Student: A histidine from a zinc-binding HExxH motif sits in the site we want to cover on the IrrE N-terminal-like domain-containing protein. These are the two starting sequences.
Target: MKGLSHLEEEVKKIYTKINMLTPEAIDMELMAASLKIWLHFERRPSFVFCVNDSYSMVIDKRLNKKQQWEEFGHELCHVIKHYGNQFDMHELFRELQEYQANSFMYHFCVPSFMLQKLNLPSLQSEAIKLIGDTFNVTYSFAAARLEMFRRKSFAFALYENTLKHIN
Starting minibinder: MIDIKISPSDPDDEDLLKLAVRIVKEHIEAEVKNSNDADERIEAAKKLEKIKMGIQAFFRKRKRKRKKRREEER

Modelled complex:
């Protein structure tokens, strides 16, 4: 689909580089290995750290698989965008970074270039279920992502709500 | 020179320091697990100690920054 935002293009570039071009190809551990990130699971809140350009990502082991995938998307933003050592964190700047990480998380876990190829059901609840099951995210996550997707599509293409009613 | 970045960062979190050191130790040990070569084990130990000291220095540096900011707020 034409008209990808800068964020959506960035996400597409990452998936293309690691050769994961369909939802079925998505594998979090293989992705981490391809991105040269040491992936680890611990009973504590998720975080990343880097030593001599070697990134380690710790995912909260207490979370279910869908939640762990969402956390991966969030922490990956900090690996890619936030760790150039240029941030002496003022509070407002830290809040901007977390906003960016949340936005990145939604678009990374459910990429626009894959989402636009799904034939979404006309019923909203069924569309949410399909997205959640296809991309292995929680249904609340899928609902939020669908709303972002519909908002963007409104001016140029069939809106998700309209597609649900064509059935 | 060791370049260290941590997110989310509270630089005074002692548990975070210990966890980072443990994770790096485990990866280094996995690299040499099937080695009978004493030189390889010595190099792994040196690498681990260098990284451990770098992580400790990072947390000490951030603690100094936090103390400086608190003094400026007074």
């Amino acid at each position: 689909m034409k008209g990808l935002s800068h964020l959506e293009e960035e996400v597409k570039k990452i998936y293309t580089k690691i050769n994961m071009l369909t939802p079925e190809a998505i594998d979090m551990e293989l992705m981490a290995a391809s991105l040269k990130i040491w992936l680890h699971f611990e009973r504590r809140p998720s975080f990343v750290f880097c030593v001599n350009d070697s990134y380690s990502m710790v995912i909260d082991k207490r979370l279910n698989k869908k939640q762990q995938w969402e956390e991966f998307g969030h922490e990956l933003c900090h690996v890619i965008k936030h760790y150039g050592n240029q941030f002496d964190m003022h509070e407002l700047f830290r809040e901007l970074q977390e906003y960016q990480a949340n936005s990145f998380m939604y678009h990374f876990c459910v990429p626009s270039f894959m989402l636009q190829k799904l034939n979404l059901p006309s019923l909203q609840s069924e569309a949410i279920k399909l997205i959640g099951d296809t991309f292995n995210v929680t249904y609340s996550f899928a609902a939020a992502r669908l709303e972002m997707f519909r908002r963007k599509s409104f001016a140029f293409a069939l809106y998700e709500n309209t597609l649900k009613h064509i059935n | 020179m060791i370049d260290i970045k941590i997110s989310p960062s509270d630089p005074d979190d002692e548990d975070l320091l210990k966890l980072a050191v443990r994770i790096v130790k485990e990866h280094i040990e996995a690299e040499v697990k099937n080695s009978n070569d004493a030189d390889e084990r010595i190099e792994a130990a040196k690498k681990l100690e260098k990284i451990k000291m770098g992580i400790q220095a990072f947390f000490r540096k951030r603690k100094r920054k936090r103390k400086k900011r608190r003094e400026e707020e007074r």
That histidine is the target's H78. What surrounds it, and how does the binder meet it?

Tutor: H78 shares its helix with E71, H74 and E75. Beside it runs a greasy target strand, F47 to V51, with W38, H40 and E42 on strand residues nearby and a loop at G84 and N85. The binder's first strand pairs with the target strand, its S7 packs against H78 and hydrogen-bonds to E75, and its first helix covers F47, F49 and W38. Every structure and every verdict we discuss is computed; no binding has been measured. Each mutant is compared with the parent, the best design so far.

Student: Start with R22Y/I51L, one mutation in each binder helix. How does it do?

Tutor: It comes out behind in the prediction. In the parent, R22 forms a salt bridge with the target's E42 and I51 packs on V51. The mutant gets no trustworthy placement, so its new contacts can't be read. Tyrosine can't replace arginine's charge opposite E42, which may be the cost, but the two mutations aren't separated. The parent stays.

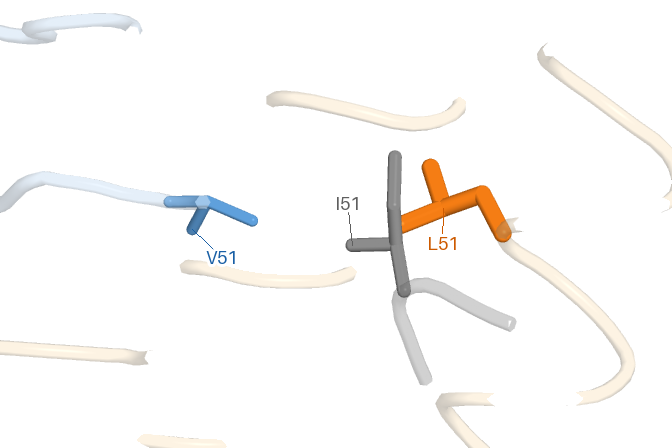
Close-up of I51L near the target's V51, with the old side chain gray, the new one orange and the target blue. Each close-up shows one of several predicted models, with close polar atoms joined by dashes; the discussion ignores those that don't recur across predictions.

Student: What about M1F/L16F, at the binder's first residue and in helix 1?

Tutor: Predicted binding is unchanged. F16 still packs on the target's F47, as L16 does, and F1 gains a backbone pairing with N52. Against that, S7 loses its hydrogen bond to E75. Leucine and phenylalanine are both greasy, which probably explains why F47 accepts either. The parent is kept.

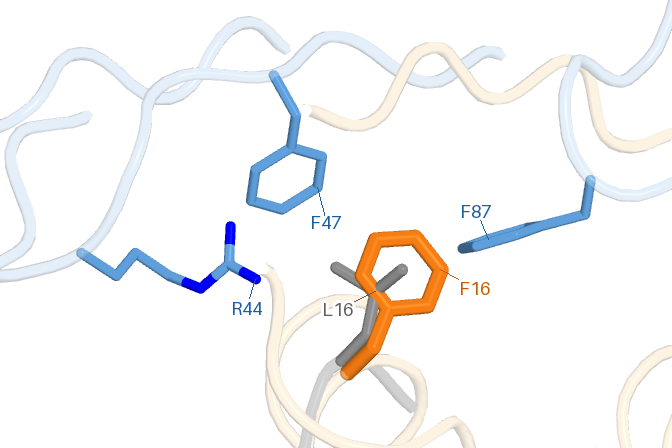
Close-up of L16F with the target's R44, F47 and F87.

Student: And I4V alone, in strand 1?

Tutor: No real difference from the parent. Isoleucine and valine alike only graze the target's C50, V51 and N85 here, so trimming a little grease probably costs little. The parent carries on.

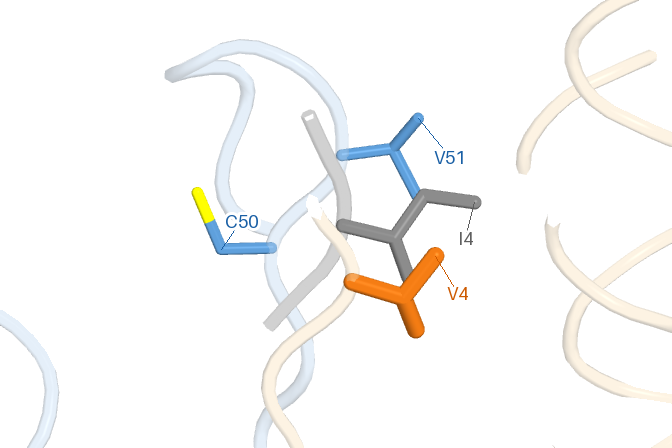
Close-up of I4V with the target's C50 and V51.

Student: Now S7R/H27N, one mutation in the loop after strand 1 and one in helix 1.

Tutor: This mutant comes out far ahead in the prediction and becomes the new parent. R7 keeps the backbone pairing with the target's V48, swaps the bond to E75 for hydrogen bonds to H78 and Q86, and adds a salt bridge with E98. N27 still packs on W38, as H27 did, and now hydrogen-bonds to H40 and S56. A30 and E31 also settle on W38. A positive charge suits this acidic patch, which likely helps, though the pair can't be split into shares.

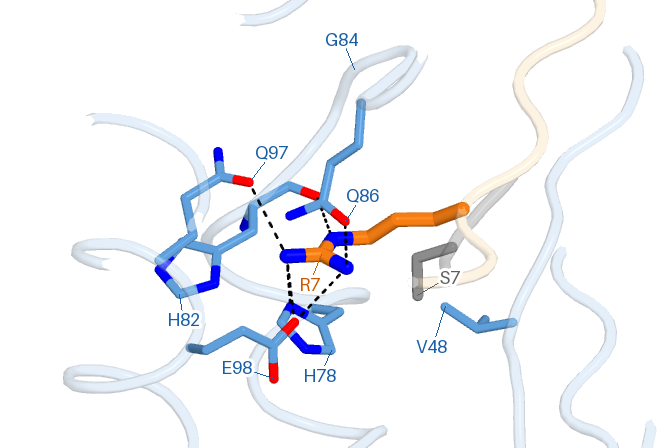
Close-up of S7R with the target's V48, H78, H82, G84, Q86, Q97 and E98.

Student: On that new parent, what does K5E/E31L do?

Tutor: Predicted binding is reduced. E5 still pairs through its backbone, now with the target's V48 rather than C50, and it packs on V48 and H78 where K5 packed on Y83. L31 stays on W38, like E31. These contacts don't explain the drop. A negative charge near the target's acidic residues is one possible reason. The parent holds.

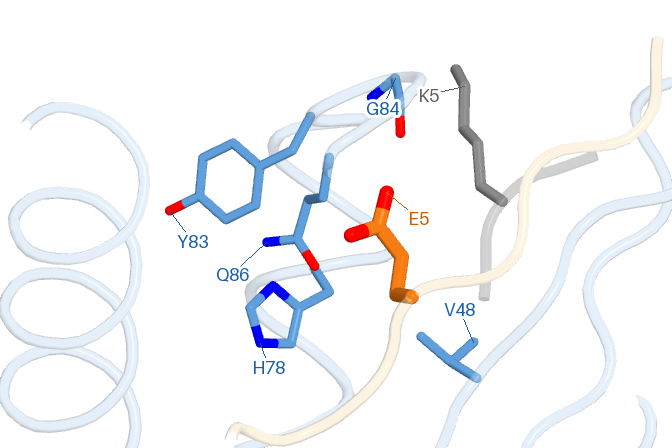
Close-up of K5E, the old binder laid onto the new pose, with the target's V48, H78, Y83, G84 and Q86.

Student: Next, K65I by itself, in helix 2.

Tutor: It comes out ahead, and it's the new parent. K65 made a salt bridge with the target's D88, while I65 hardly meets that residue. The gains lie elsewhere: I4 now packs on F47, K5 hydrogen-bonds to the backbone of G84, and the backbone of I6 bonds to Q86. So the salt bridge seems dispensable, but the contacts don't show how a change at 65 brings about those distant gains.

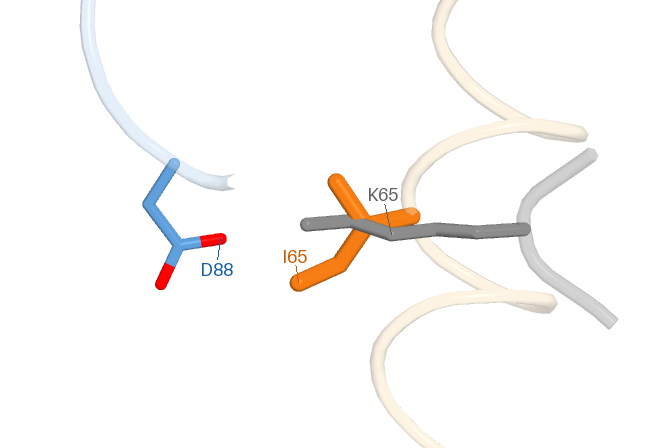
Close-up of K65I with the target's D88.

Student: Does M1G matter?

Tutor: Predicted binding is unchanged. Both M1 and G1 hydrogen-bond to the target's N52 through their backbone, so the side chain is probably a bystander. K5 loses a bond to the backbone of H82, with no visible penalty. The parent stays in place.

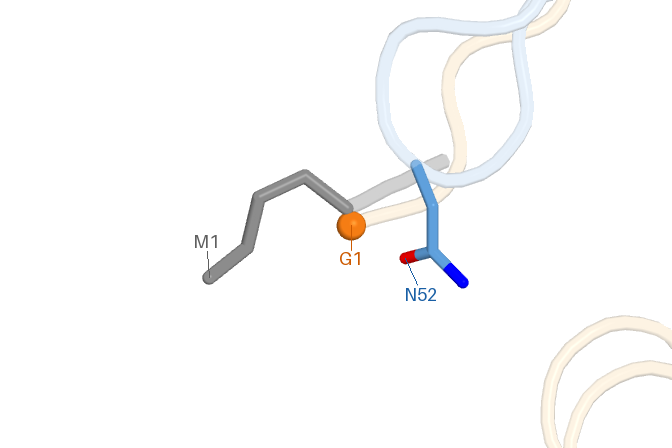
Close-up of M1G with the target's N52.

Student: I4V was tried on the starting design. What happens on this parent?

Tutor: This time it comes out behind. I4 now packs on the target's F47, F49 and F87, whereas V4 only brushes C50 and N85. Backbone pairings at M1, D3 and K5 go too, though R7 gains packing on H78. The smaller side chain probably fills the greasy pocket less well, and there is more to lose than before. The parent remains.

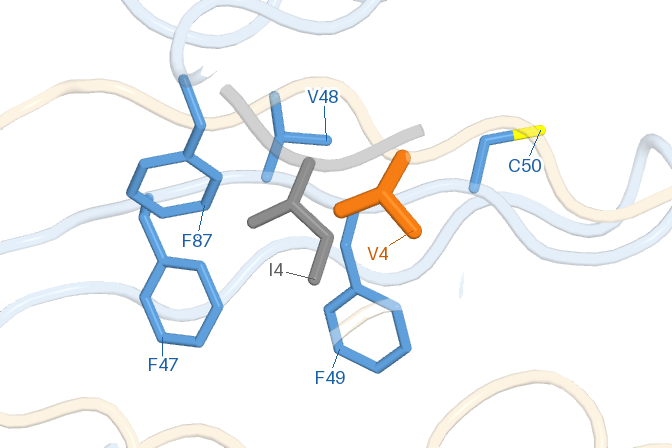
Close-up of I4V with the target's F47, V48, F49, C50 and F87.

Student: Then L16Q/R22Q, both in helix 1?

Tutor: Far behind. L16 packs on the target's F47 and R22 bridges to E42, but the mutant has no placement reliable enough to show what replaces them. Glutamine is polar where grease was and neutral where charge was, so either swap could hurt; which one does is unknown. We keep the parent.

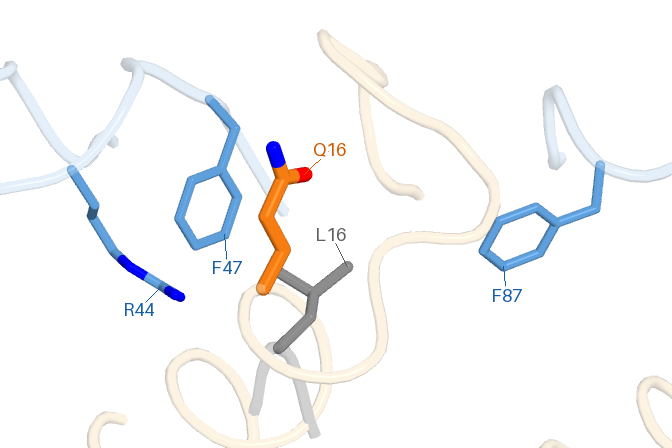
Close-up of L16Q with the target's R44, F47 and F87.

Student: Here's a triple: D3S in strand 1, A20V in helix 1 and R69K in helix 2.

Tutor: Predicted binding is improved, and the triple mutant becomes the parent. S3 keeps the backbone pairing with the target's C50 but drops D3's bonds to the backbone of G84 and N85. V20 packs on F47 as well as F49, where A20 reached only F49. K69 loses R69's bonds to the backbone of F87 and D88. Valine's extra grease is a plausible help, but no single mutation can claim the gain.

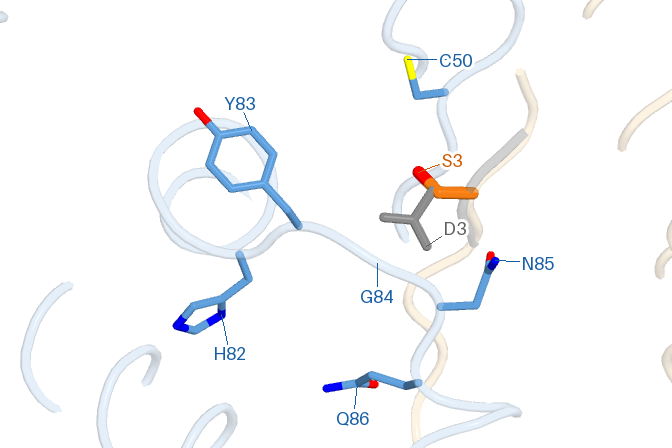
Close-up of D3S with the target's C50, H82, Y83, G84, N85 and Q86.

Student: How about M1N/I6V, at the first residue and in the loop?

Tutor: It's level with the parent. N1 keeps the backbone pairing with the target's N52 but not the second bond there. V6 stays on F47, gives up F87, and gains a backbone bond to Q86. Small losses and gains may simply cancel. The parent is retained.

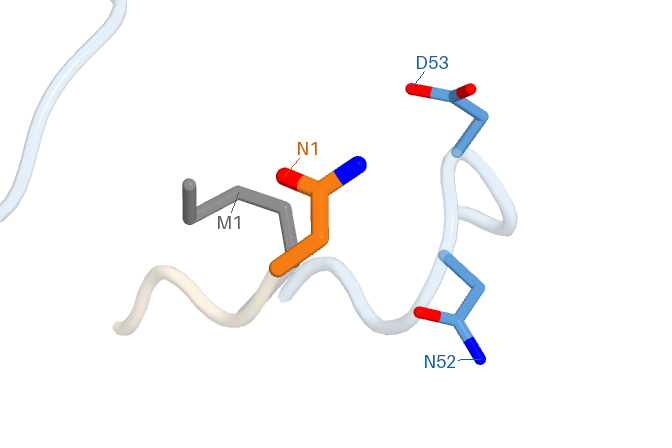
Close-up of M1N with the target's N52 and D53.

Student: And I4Y/R22W, in strand 1 and helix 1?

Tutor: Predicted binding is greatly reduced. I4's packing on the target's F47, F49 and F87 gives way to Y4 grazing V48, C50 and Q86. W22 only skims H40 and E42, and the salt bridge with E42 is gone. Tyrosine is probably too bulky for isoleucine's place, and tryptophan lacks arginine's charge; the two effects can't be told apart. The parent stays.

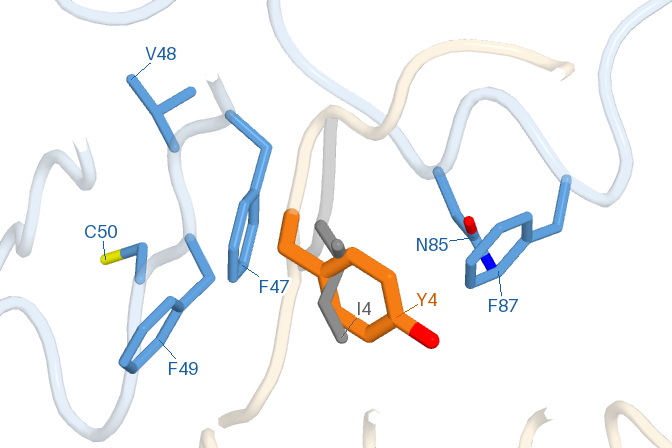
Close-up of I4Y with the target's F47, V48, F49, C50, N85 and F87.

Student: What if position 4 is charged, as in I4E/F58L, with the second mutation in helix 2?

Tutor: That falls far behind too. The whole binder shifts: E4 packs on the target's Q86 instead of the phenylalanines, and L58 has no lasting contact where F58 met N85 and F87. M1 loses its bonds to N52. A charge is a poor match for a greasy pocket, a likely cause, though F58L may contribute. The parent is unchanged.

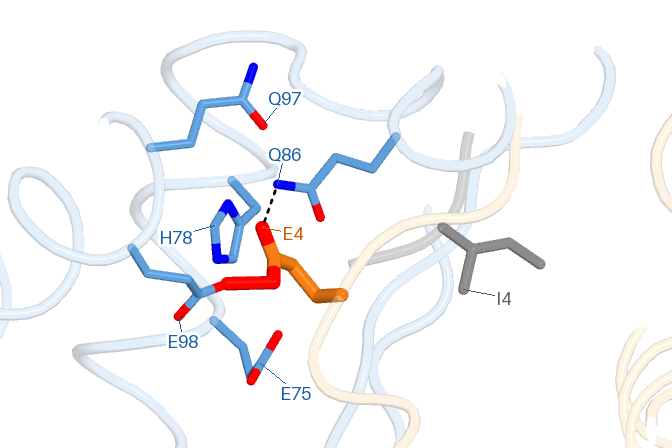
Close-up of I4E, the old binder laid onto the new pose, with the target's E75, H78, Q86, Q97 and E98.

Student: K5N/S9P next, in strand 1 and the following loop.

Tutor: It comes out ahead and takes over as parent. N5 keeps the backbone pairing with the target's V48 and the packing on H78 and Q86, but loses K5's reach to H82 and G84. Position 9 touches nothing before or after. Meanwhile R7 packs on E98 and D10 forms a salt bridge with R94. The new charge pairing may help, but the contacts don't say which mutation brings it.

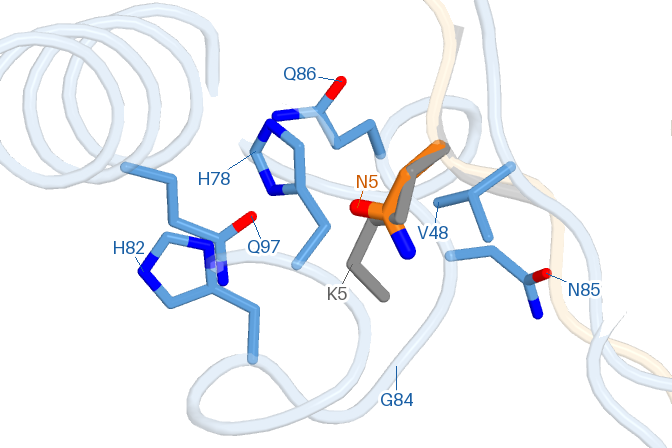
Close-up of K5N with the target's V48, H78, H82, G84, N85, Q86 and Q97.

Student: Another triple: S3P in strand 1, L19F in helix 1 and F58Y in helix 2.

Tutor: This one comes out behind. P3 loses S3's backbone pairing with the target's C50, and M1 loses its pairing with N52. F19 actually touches more than L19, adding R44 and V58 to E42 and F47, and Y58 gains a hydrogen bond to N85. Proline is a poor partner in strand pairing, so S3P is the likeliest culprit, though not an isolated one. The parent holds its place.

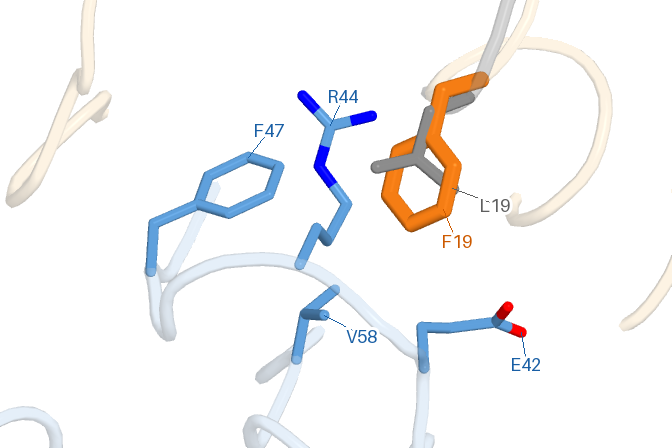
Close-up of L19F with the target's E42, R44, F47 and V58.

Student: And A30G/I51L/I65M, spread over both helices?

Tutor: Predicted binding is unchanged. G30 gives up A30's packing on the target's W38, L51 grazes V51 and N52 just as I51 does, and M65 loses even the faint touch on D88. I55 gains packing on V51. These positions probably contribute little here. The parent goes forward.

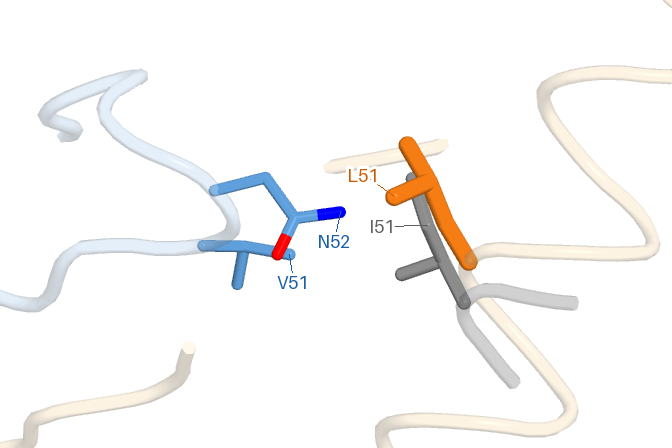
Close-up of I51L with the target's V51 and N52.

Student: What does M1G/I4V do on this parent?

Tutor: It ties with the parent. V4 keeps all of I4's contacts: packing on the target's F47, F49 and F87, and backbone bonds to N85 and Q86. G1 keeps its backbone bonds to N52. Valine is still greasy, which seems enough when the strand stays put. The parent is kept.

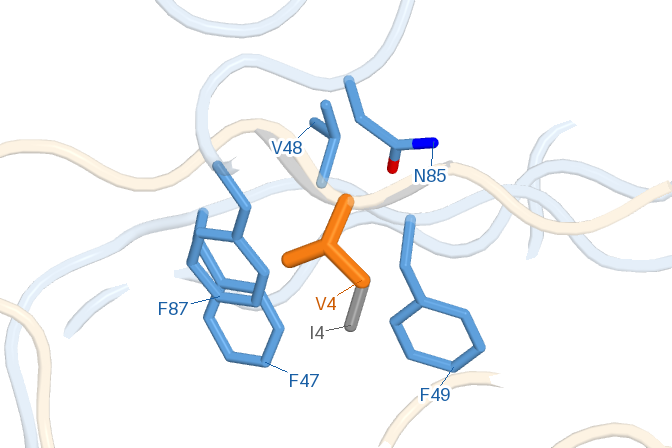
Close-up of I4V with the target's F47, V48, F49, N85 and F87.

Student: Then I4T/R62S, in strand 1 and helix 2?

Tutor: Far behind. T4 has no lasting contact with the target, so I4's packing and backbone bonds all vanish. S62 still packs on F87, as R62 does. R7 loses its salt bridge with E71, and D10 loses the one with R94. Threonine's polarity probably suits the greasy pocket badly, with R62S a possible accomplice. The parent stands.

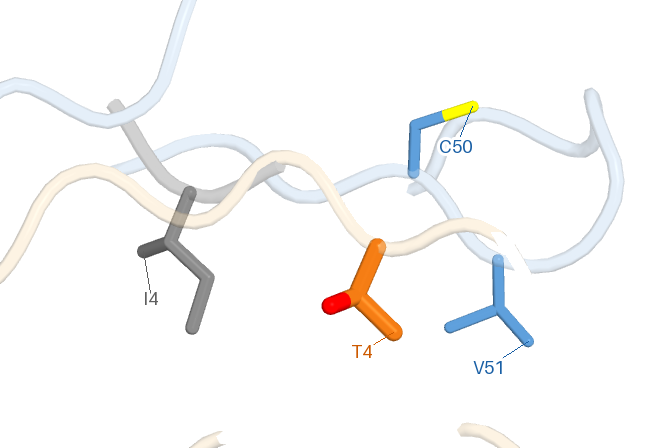
Close-up of I4T, the old binder laid onto the new pose, with the target's C50 and V51.

Student: So which design is the overall best?

Tutor: The K5N/S9P mutant, which also carries S7R, H27N, K65I, D3S, A20V and R69K. It is predicted to bind far better than the start.
Final minibinder: MISINIRPPDPDDEDLLKLVVRIVKENIEAEVKNSNDADERIEAAKKLEKIKMGIQAFFRKRKRIRKKKREEER

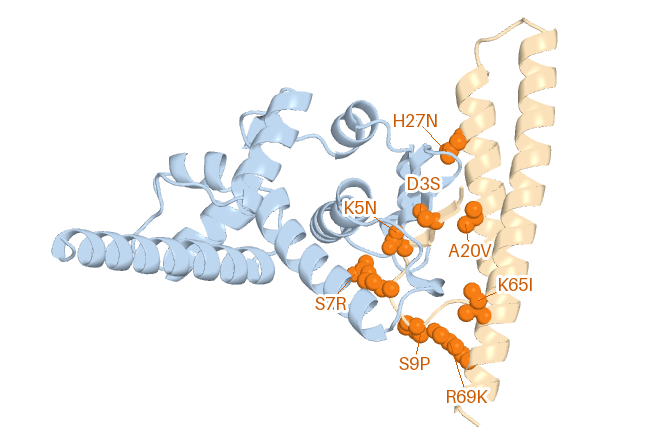
The whole final complex, target pale blue and binder pale orange, with side chains that differ from the start as orange spheres.

Student: What does this target want from a binder?

Tutor: The predictions favor a greasy side chain at position 4, against the target's F47, F49 and F87. Isoleucine is the safe choice; valine ties twice and falls behind once. Tyrosine, glutamate and threonine all fall far behind, each alongside another mutation. Position 16 also wants grease for F47: phenylalanine ties, while glutamine fails in company with R22Q.

Charge matters at the edges. Keep R22 opposite E42, since every mutant that replaces it comes out behind, though never as a lone change. Put arginine at 7, among E71, E75 and E98, and asparagine at 27, by W38, H40 and S56; those two arrive together, so their shares are unknown. At 5, asparagine appears in a gain and glutamate in a loss, again with partners.

Protect the strand pairing with V48, C50 and N52, and be wary of proline at 3. Position 1 works mainly through its backbone, so its side chain is free to vary, and the salt bridge from 65 to D88 can be given up.